The site on this LXG domain-containing protein from Bacillales posed a problem of mixed chemistry. Its helices presented hydrophobic side chains among amides and carboxylates, so a binder had to cover a greasy surface while accommodating polar groups that are costly to strip of water.

Target sequence: MEQQIHIMKRTLELSDTMGEALNHIKTQINEGHIENTIQLANDTMTAFVSIIQSMKAFLEELPANQIEIYTDTLVRSFDALITAYEQQQTGKILEILQFNVLPAYKNWRMELRKQLGPYIIS

The binder was a 121-residue nanobody, which started as: QVQLVESGGGMVQPGGSLRLSCAASGFFFLFFYMSWVRRAPGKGPEWVSYIGNLGGDTDYADSVKGRFTISRDNAKNTLYLQMNSLKPEDTALYYCARHRAFLSPGGLDIWGQGTQVTVSS

Modelled complex:
């Protein structure tokens, strides 16, 4: 349990970093710098994959929650984002980021904080 | 430009070995399951193996288990198939293919042109 608490804390910290990166990507695209966002998008999705892997250490021990449902939604949102990047559709990338990825990330982050927060604070 | 390019095919005698490579470009390779699929002369496609995006989730068709090993190098955006103890029935055109869904196995959406493997005396 103590080792799992360290993983939970790191998970929350990394999830917050993802939000900062997603907002920065949006800003860079609005400023006409889409090429500068490819590495940051890669890093953001890598962080997400790392969190999914880390959650295996504690997810089964949590009471009933919505983490996996919101994780699946964020997966689908990143899938759409990747497709838009592959097609080089700048307007579509921004639309998906604003209306699919960021809302899915927000719901996912809120559920993580709700479920993990009690273990870290207490 | 999403692209998969296979290489490493050739002619070998039964019992021989080959290593196939698949160079990926134009997409975020790290986040996709990848497969090898083969098509023997006069037959439809036969799935051979898949590998998860991080390299740990692997499976094989029964006909190749123990003889073939799938691997990937995410730093080089490259998928591999090590084929040992080759048999005449392994003769086929071998395709590299990407699974369509982010982080999960599913239908295949992107294919290479294939590399020919011929196993004969």
């Amino acid at each position: 349990m103590e080792q799992q608490i360290h993983i939970m804390k790191r998970t929350l910290e990394l999830s917050d970093t993802m939000g900062e990166a997603l907002n920065h990507i949006k800003t860079q695209i609005n400023e006409g710098h889409i090429e500068n966002t490819i590495q940051l998008a890669n890093d953001t999705m890598t962080a997400f994959v790392s969190i999914i892997q880390s959650m295996k250490a504690f997810l089964e021990e949590l009471p009933a929650n919505q983490i996996e449902i919101y994780t699946d939604t964020l997966v689908r949102s990143f899938d759409a984002l990747i497709t838009a990047y592959e097609q080089q559709q700048t307007g579509k990338i921004l639309e998906i980021l604003q209306f699919n990825v960021l809302p899915a990330y927000k719901n996912w982050r809120m559920e993580l904080r709700k479920q993990l927060g009690p273990y870290i604070i207490s | 430009q999403v692209q998969l390019v296979e290489s490493g095919g050739g002619m070998v005698q039964p019992g021989g070995s080959l290593r196939l490579s698949c160079a990926a470009s134009g997409f975020f390779f790290l986040f996709f399951y990848m497969s090898w699929v083969r098509r023997a002369p006069g037959k439809g496609p036969e799935w051979v193996s898949y590998i998860g995006n991080l390299g740990g989730d692997t499976d094989y068709a029964d006909s190749v288990k123990g003889r073939f090993t799938i691997s990937r190098d995410n730093a080089k955006n490259t998928l591999y198939l090590q084929m040992n103890s080759l048999k005449p029935e392994d003769t086929a055109l071998y395709y590299c293919a990407r699974h369509r869904a982010f982080l999960s196995p599913g239908g295949l959406d992107i294919w290479g042109q294939g590399t020919q493997v011929t196993v004969s005396s």

All structures and binding changes described here came from computational modelling rather than measurement. Numbering is sequential along each chain and follows no antibody scheme.

At the start, the binder's CDR1 laid F28, F31 and F32 across a surface that included target M45, V49 and I82. CDR2 contributed L54, and CDR3 contributed F102 and L103. Binder V2, F27 and R98 gathered around target E86.

## Mutant 1: L30→N

Under L30→N, the predicted interface became much stronger. In CDR1, the leucine had only grazed target T46. The asparagine lay lightly against both N42 and T46, and the backbone of binder F102 gained a hydrogen bond to target D79. An amide probably suited these polar neighbours better than a poorly buried leucine, although such light contacts hardly explained the size of the gain. The mutation was carried forward.

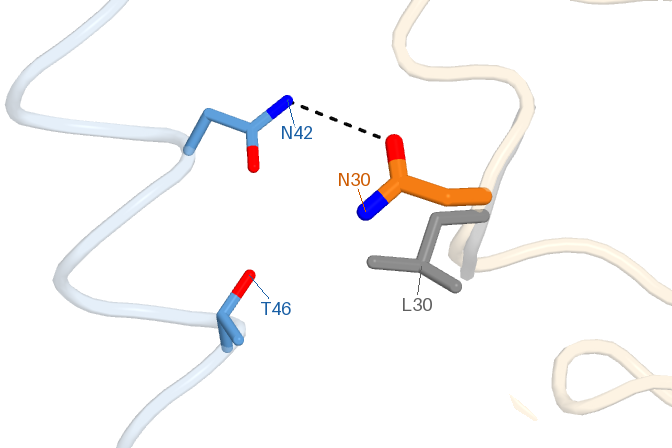
L30→N, with the old side chain in gray, the new one in orange, and target N42 and T46 in blue. Dashes in these pictures mark polar contacts in a single prediction; the text goes by what most predictions agree on, which may be fewer bonds.

## Mutant 2: N30→D

N30→D greatly weakened modelled binding. Where the asparagine had brushed target N42 and T46, aspartate left the binder with no reliable placement. The two side chains are nearly the same shape, so the likely cause was the negative charge or the loss of the amide's hydrogen-bond donor. N30 stayed.

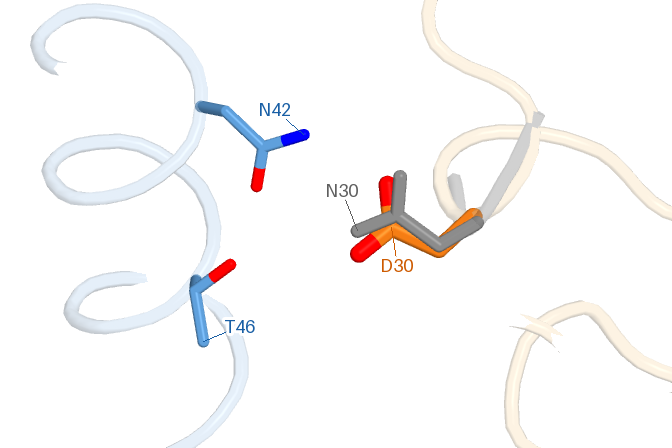
N30→D laid onto the earlier design's pose, beside target N42 and T46.

## Mutant 3: F102→L

As a result of F102→L, predicted affinity was lost. From CDR3, the phenylalanine had reached target M45, F48, V75, F78, D79 and I82. Leucine kept only the last three and lost the backbone hydrogen bond to D79. Binder L103 picked up V75, but this apparently did not offset a poorer fit at position 102, and the mutation was dropped.

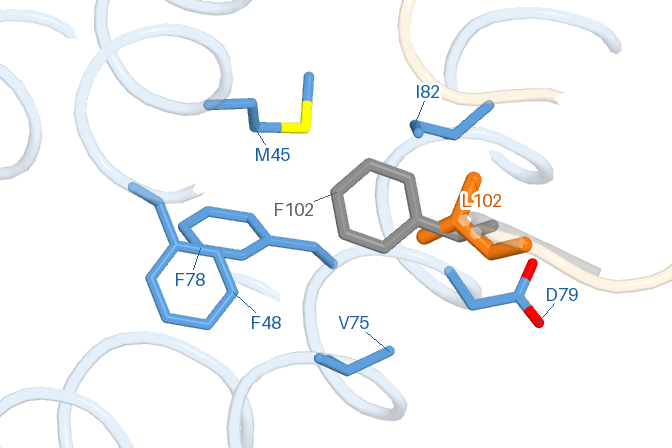
F102→L among target M45, F48, V75, F78, D79 and I82.

## Mutant 4: F102→R

By the model's reckoning, the F102→R mutant was a far weaker binder than the running best. No dependable complex emerged to replace the ring's broad packing. Although target D79 offered a possible charge partner, the surroundings were mostly hydrophobic and probably made a guanidinium group too costly to bury.

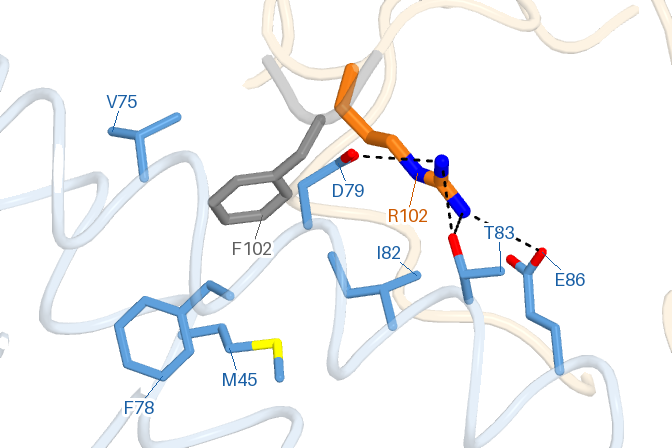
F102→R with target M45, V75, F78, D79, I82, T83 and E86.

## Mutant 5: F28→I

Under F28→I, the computed interface became much weaker. This CDR1 ring had spanned two stretches of target helix, touching I38, N42 and M45 on one and I82 and Y85 on the other. Isoleucine retained only N42, which suggested that it was too short to bridge them. A new contact between binder L103 and target V75 did not compensate.

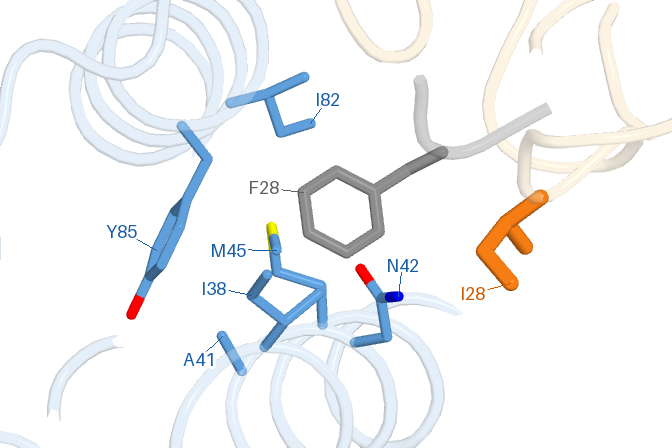
F28→I with target I38, A41, N42, M45, I82 and Y85.

## Mutant 6: L54→V

L54→V weakened predicted binding. The CDR2 leucine had rested against target V49 and Q53, whereas valine only skimmed V49. Both side chains are hydrophobic, so the loss most likely reflected valine's shorter reach. L54 was retained.

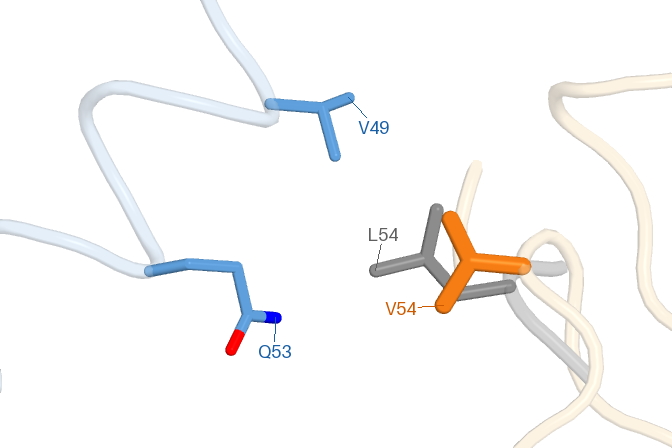
L54→V beside target V49 and Q53.

## Mutant 7: R98→Y

As a result of R98→Y, much of the predicted affinity was lost. The arginine, at the base of CDR3, had formed a salt bridge with target E86, and with tyrosine the binder could not be placed with confidence. A phenol offers bulk and a hydrogen-bond donor, but these apparently could not stand in for the charge pair.

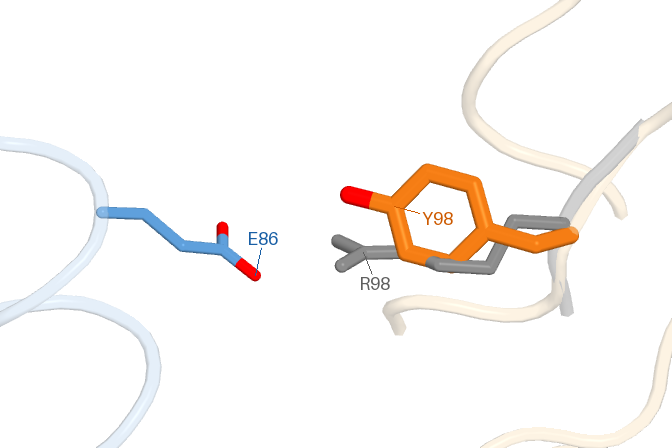
R98→Y laid onto the earlier design's pose, with target E86.

## Mutant 8: R98→T

The model rated the R98→T mutant a far weaker binder than the running best. Threonine, short and neutral, could not reproduce the salt bridge to target E86, and the binding geometry became uncertain. Polarity alone seemed insufficient at this position.

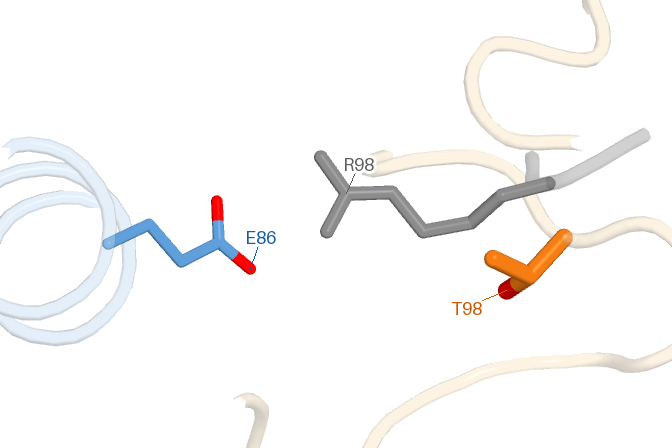
R98→T with target E86.

## Mutant 9: F31→I

Under F31→I, the modelled interface became much weaker. The CDR1 phenylalanine had covered target N42, M45, T46 and V49, while isoleucine touched M45 and I82.

The change spread to all three loops. Binder L54 lost target V49 and Q53, binder F102 traded M45 for V49, binder L103 gained I52, and binder N30 formed a hydrogen bond to T46. The ring therefore appeared to help seat its neighbours as well as supplying contacts of its own, and it was kept.

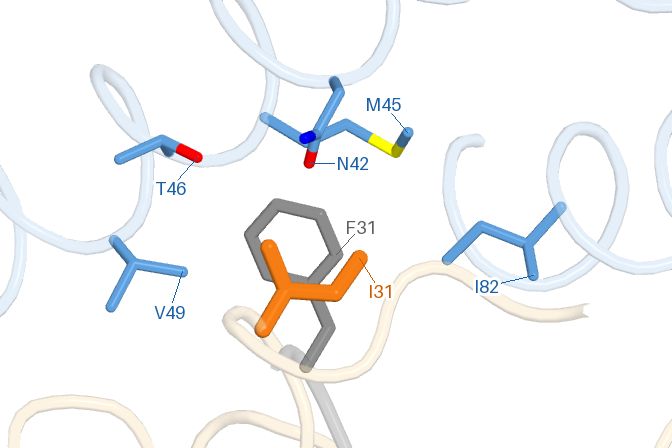
F31→I with target N42, M45, T46, V49 and I82.

## Mutant 10: F102→S

F102→S sharply weakened computed binding, and no trustworthy pose was found. A small hydroxyl side chain presumably left bare the hydrophobic surface around target V75, F78 and I82 that the phenylalanine had covered.

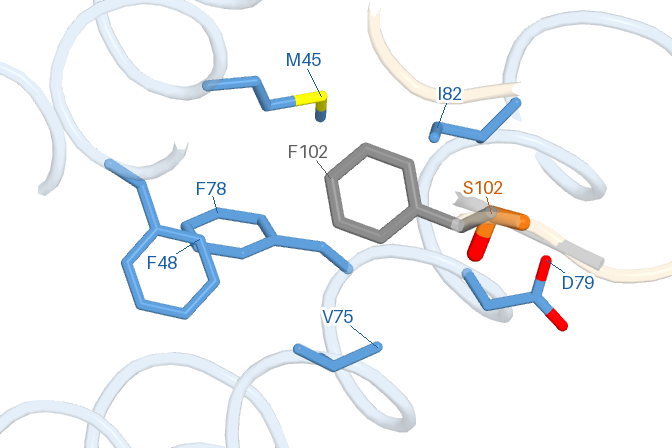
F102→S among target M45, F48, V75, F78, D79 and I82.

## Mutant 11: R98→S

With R98→S, predicted affinity fell steeply. Serine had neither the length nor the charge with which arginine had engaged target E86. As with threonine, the model could not settle on a complex, again pointing to the salt bridge.

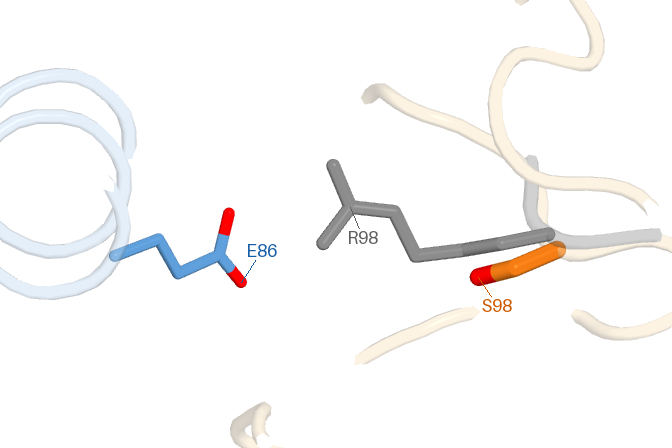
R98→S with target E86.

## Mutant 12: R100→H

By the model's reckoning, the R100→H mutant bound far more weakly than the running best. This CDR3 arginine had made only glancing contact with target D79. Histidine made no consistent contact, and the binder adopted a different pose. So slight a contact did not explain the loss, although the arginine may have supplied longer-range attraction to the acidic helix or supported the loop's shape.

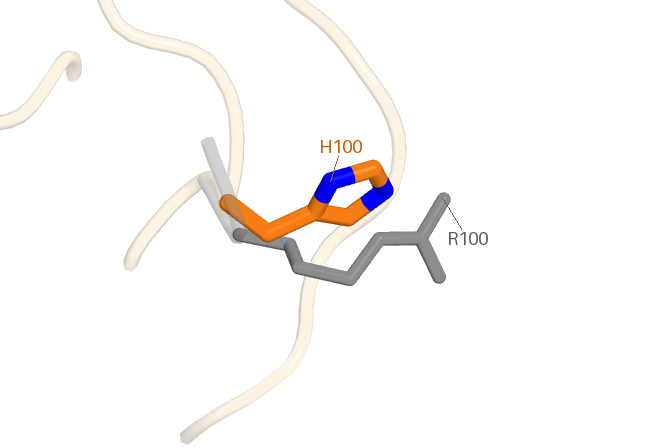
R100→H with the old binder laid onto the new pose and no target residue close enough to be drawn.

## Mutant 13: F102→Y

Under F102→Y, the predicted interface became much weaker. Of the phenylalanine's target partners, tyrosine kept only V75, and the backbone hydrogen bond to D79 disappeared. Binder F31 gained target I82. The added hydroxyl probably found too little room or no suitable partner, displacing the ring from its seat.

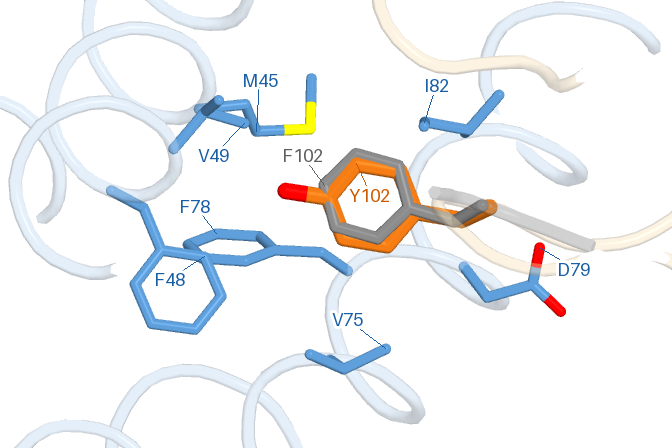
F102→Y among target M45, F48, V49, V75, F78, D79 and I82.

## Mutant 14: R98→E

R98→E greatly weakened modelled binding. The salt bridge to target E86 was gone, the glutamate found no lasting partner, and the pose changed. Repulsion between the carboxylates plausibly added to the loss of the charge pair. The running best still carried only L30→N.

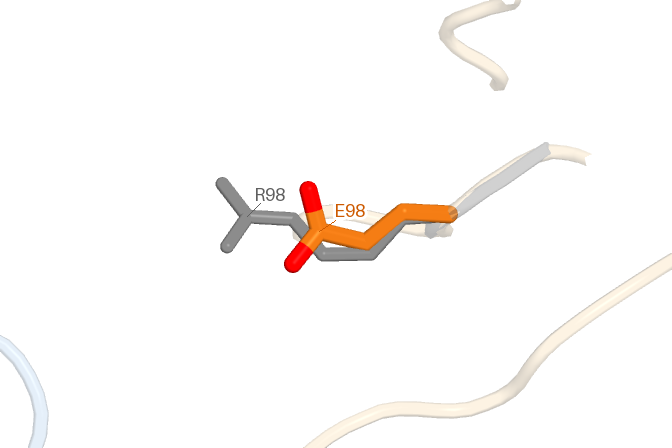
R98→E with the old binder laid onto the new pose and no target residue near enough to be shown.

## Mutant 15: F27→R

As a result of F27→R, predicted affinity was gained. The CDR1 phenylalanine had leaned on target E86. Arginine instead lay against I38, hydrogen-bonded to Q39 and made a backbone hydrogen bond to N42. Its long aliphatic stem and polar tip seemed well matched to this mixed patch. Elsewhere, binder F28 picked up target E86, while binder F102 lost its backbone hydrogen bond to D79. The mutation joined L30→N in the running best.

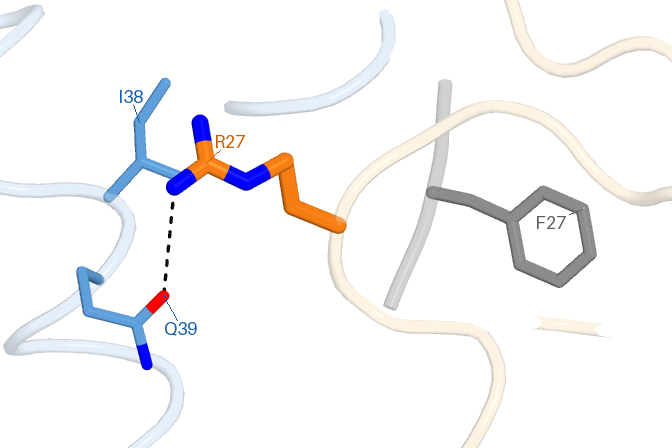
F27→R with the old binder laid onto the new pose, beside target I38 and Q39.

## Mutant 16: A101→N

The model judged the A101→N mutant about as good a binder as the running best. Alanine and asparagine alike only grazed target D79, so the added amide appeared to offer little at this CDR3 position. A101 stayed.

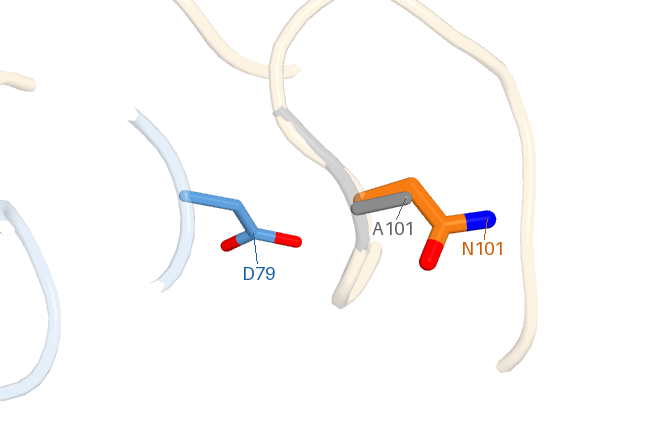
A101→N beside target D79.

## Mutant 17: F102→I

Under F102→I, the computed interface became stronger. Isoleucine gave up target M45 and F48 but held V75, F78, D79 and I82. Binder F31 gained target I82 and binder L103 gained V75, while binder F28 lost E86.

Unlike leucine, isoleucine kept its own contact with V75, so its branching may have fitted this surface better. Leucine had been tested before F27→R, however, so shape could not be separated from background. The mutation was carried forward.

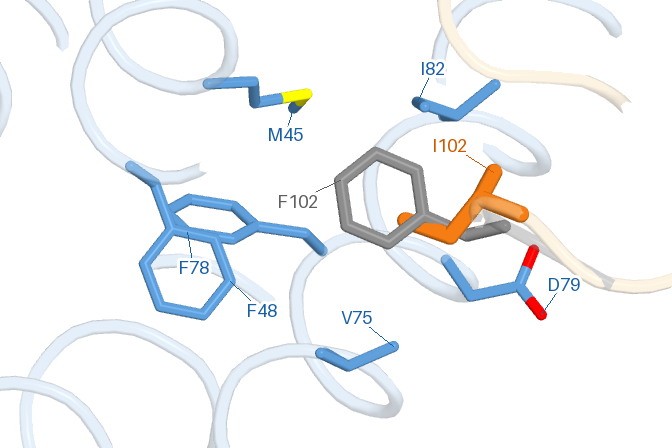
F102→I among target M45, F48, V75, F78, D79 and I82.

## The resulting design

The best design overall was F27→R/L30→N/F102→I: QVQLVESGGGMVQPGGSLRLSCAASGRFFNFFYMSWVRRAPGKGPEWVSYIGNLGGDTDYADSVKGRFTISRDNAKNTLYLQMNSLKPEDTALYYCARHRAILSPGGLDIWGQGTQVTVSS

It was predicted to bind far better than the start, with a confidently modelled interface in which binder N30 now hydrogen-bonded to target N42.

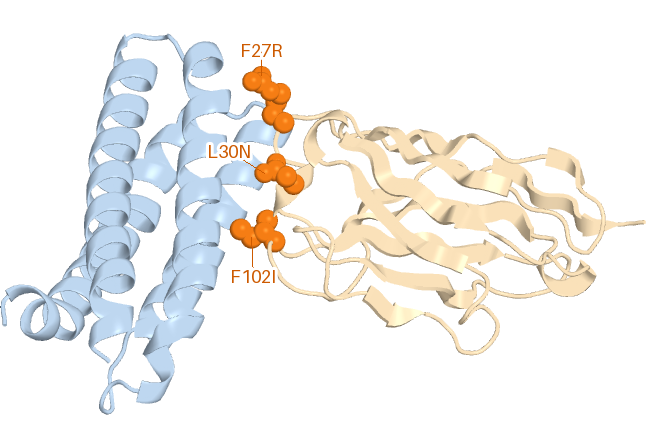
The whole final complex, with the target in pale blue, the binder in pale orange, and the side chains changed by F27→R/L30→N/F102→I as orange spheres.

## What the predictions favored

The predictions favored a hydrophobic centre with well-matched polar edges. On the binder, the centre called for phenylalanine rather than isoleucine at 28 and 31, the reach of leucine at 54, and a nonpolar side chain at 102 able to meet target V75, F78 and I82 together. Isoleucine served best there, while leucine fell short and serine, tyrosine and arginine fared far worse. Binder V2, F32 and L103 also made contacts but were never varied.

At the edges, the model preferred binder R27 against target I38 and Q39, a neutral amide at binder position 30, and binder R98 paired with target E86. Every replacement tried for R98 was heavily penalized, as were aspartate at 30 and histidine at 100, whereas position 101 tolerated asparagine. The predictions thus argued against removing either of those CDR3 arginines, introducing acids at 30 or 98, or assuming that a residue in light contact was free to change.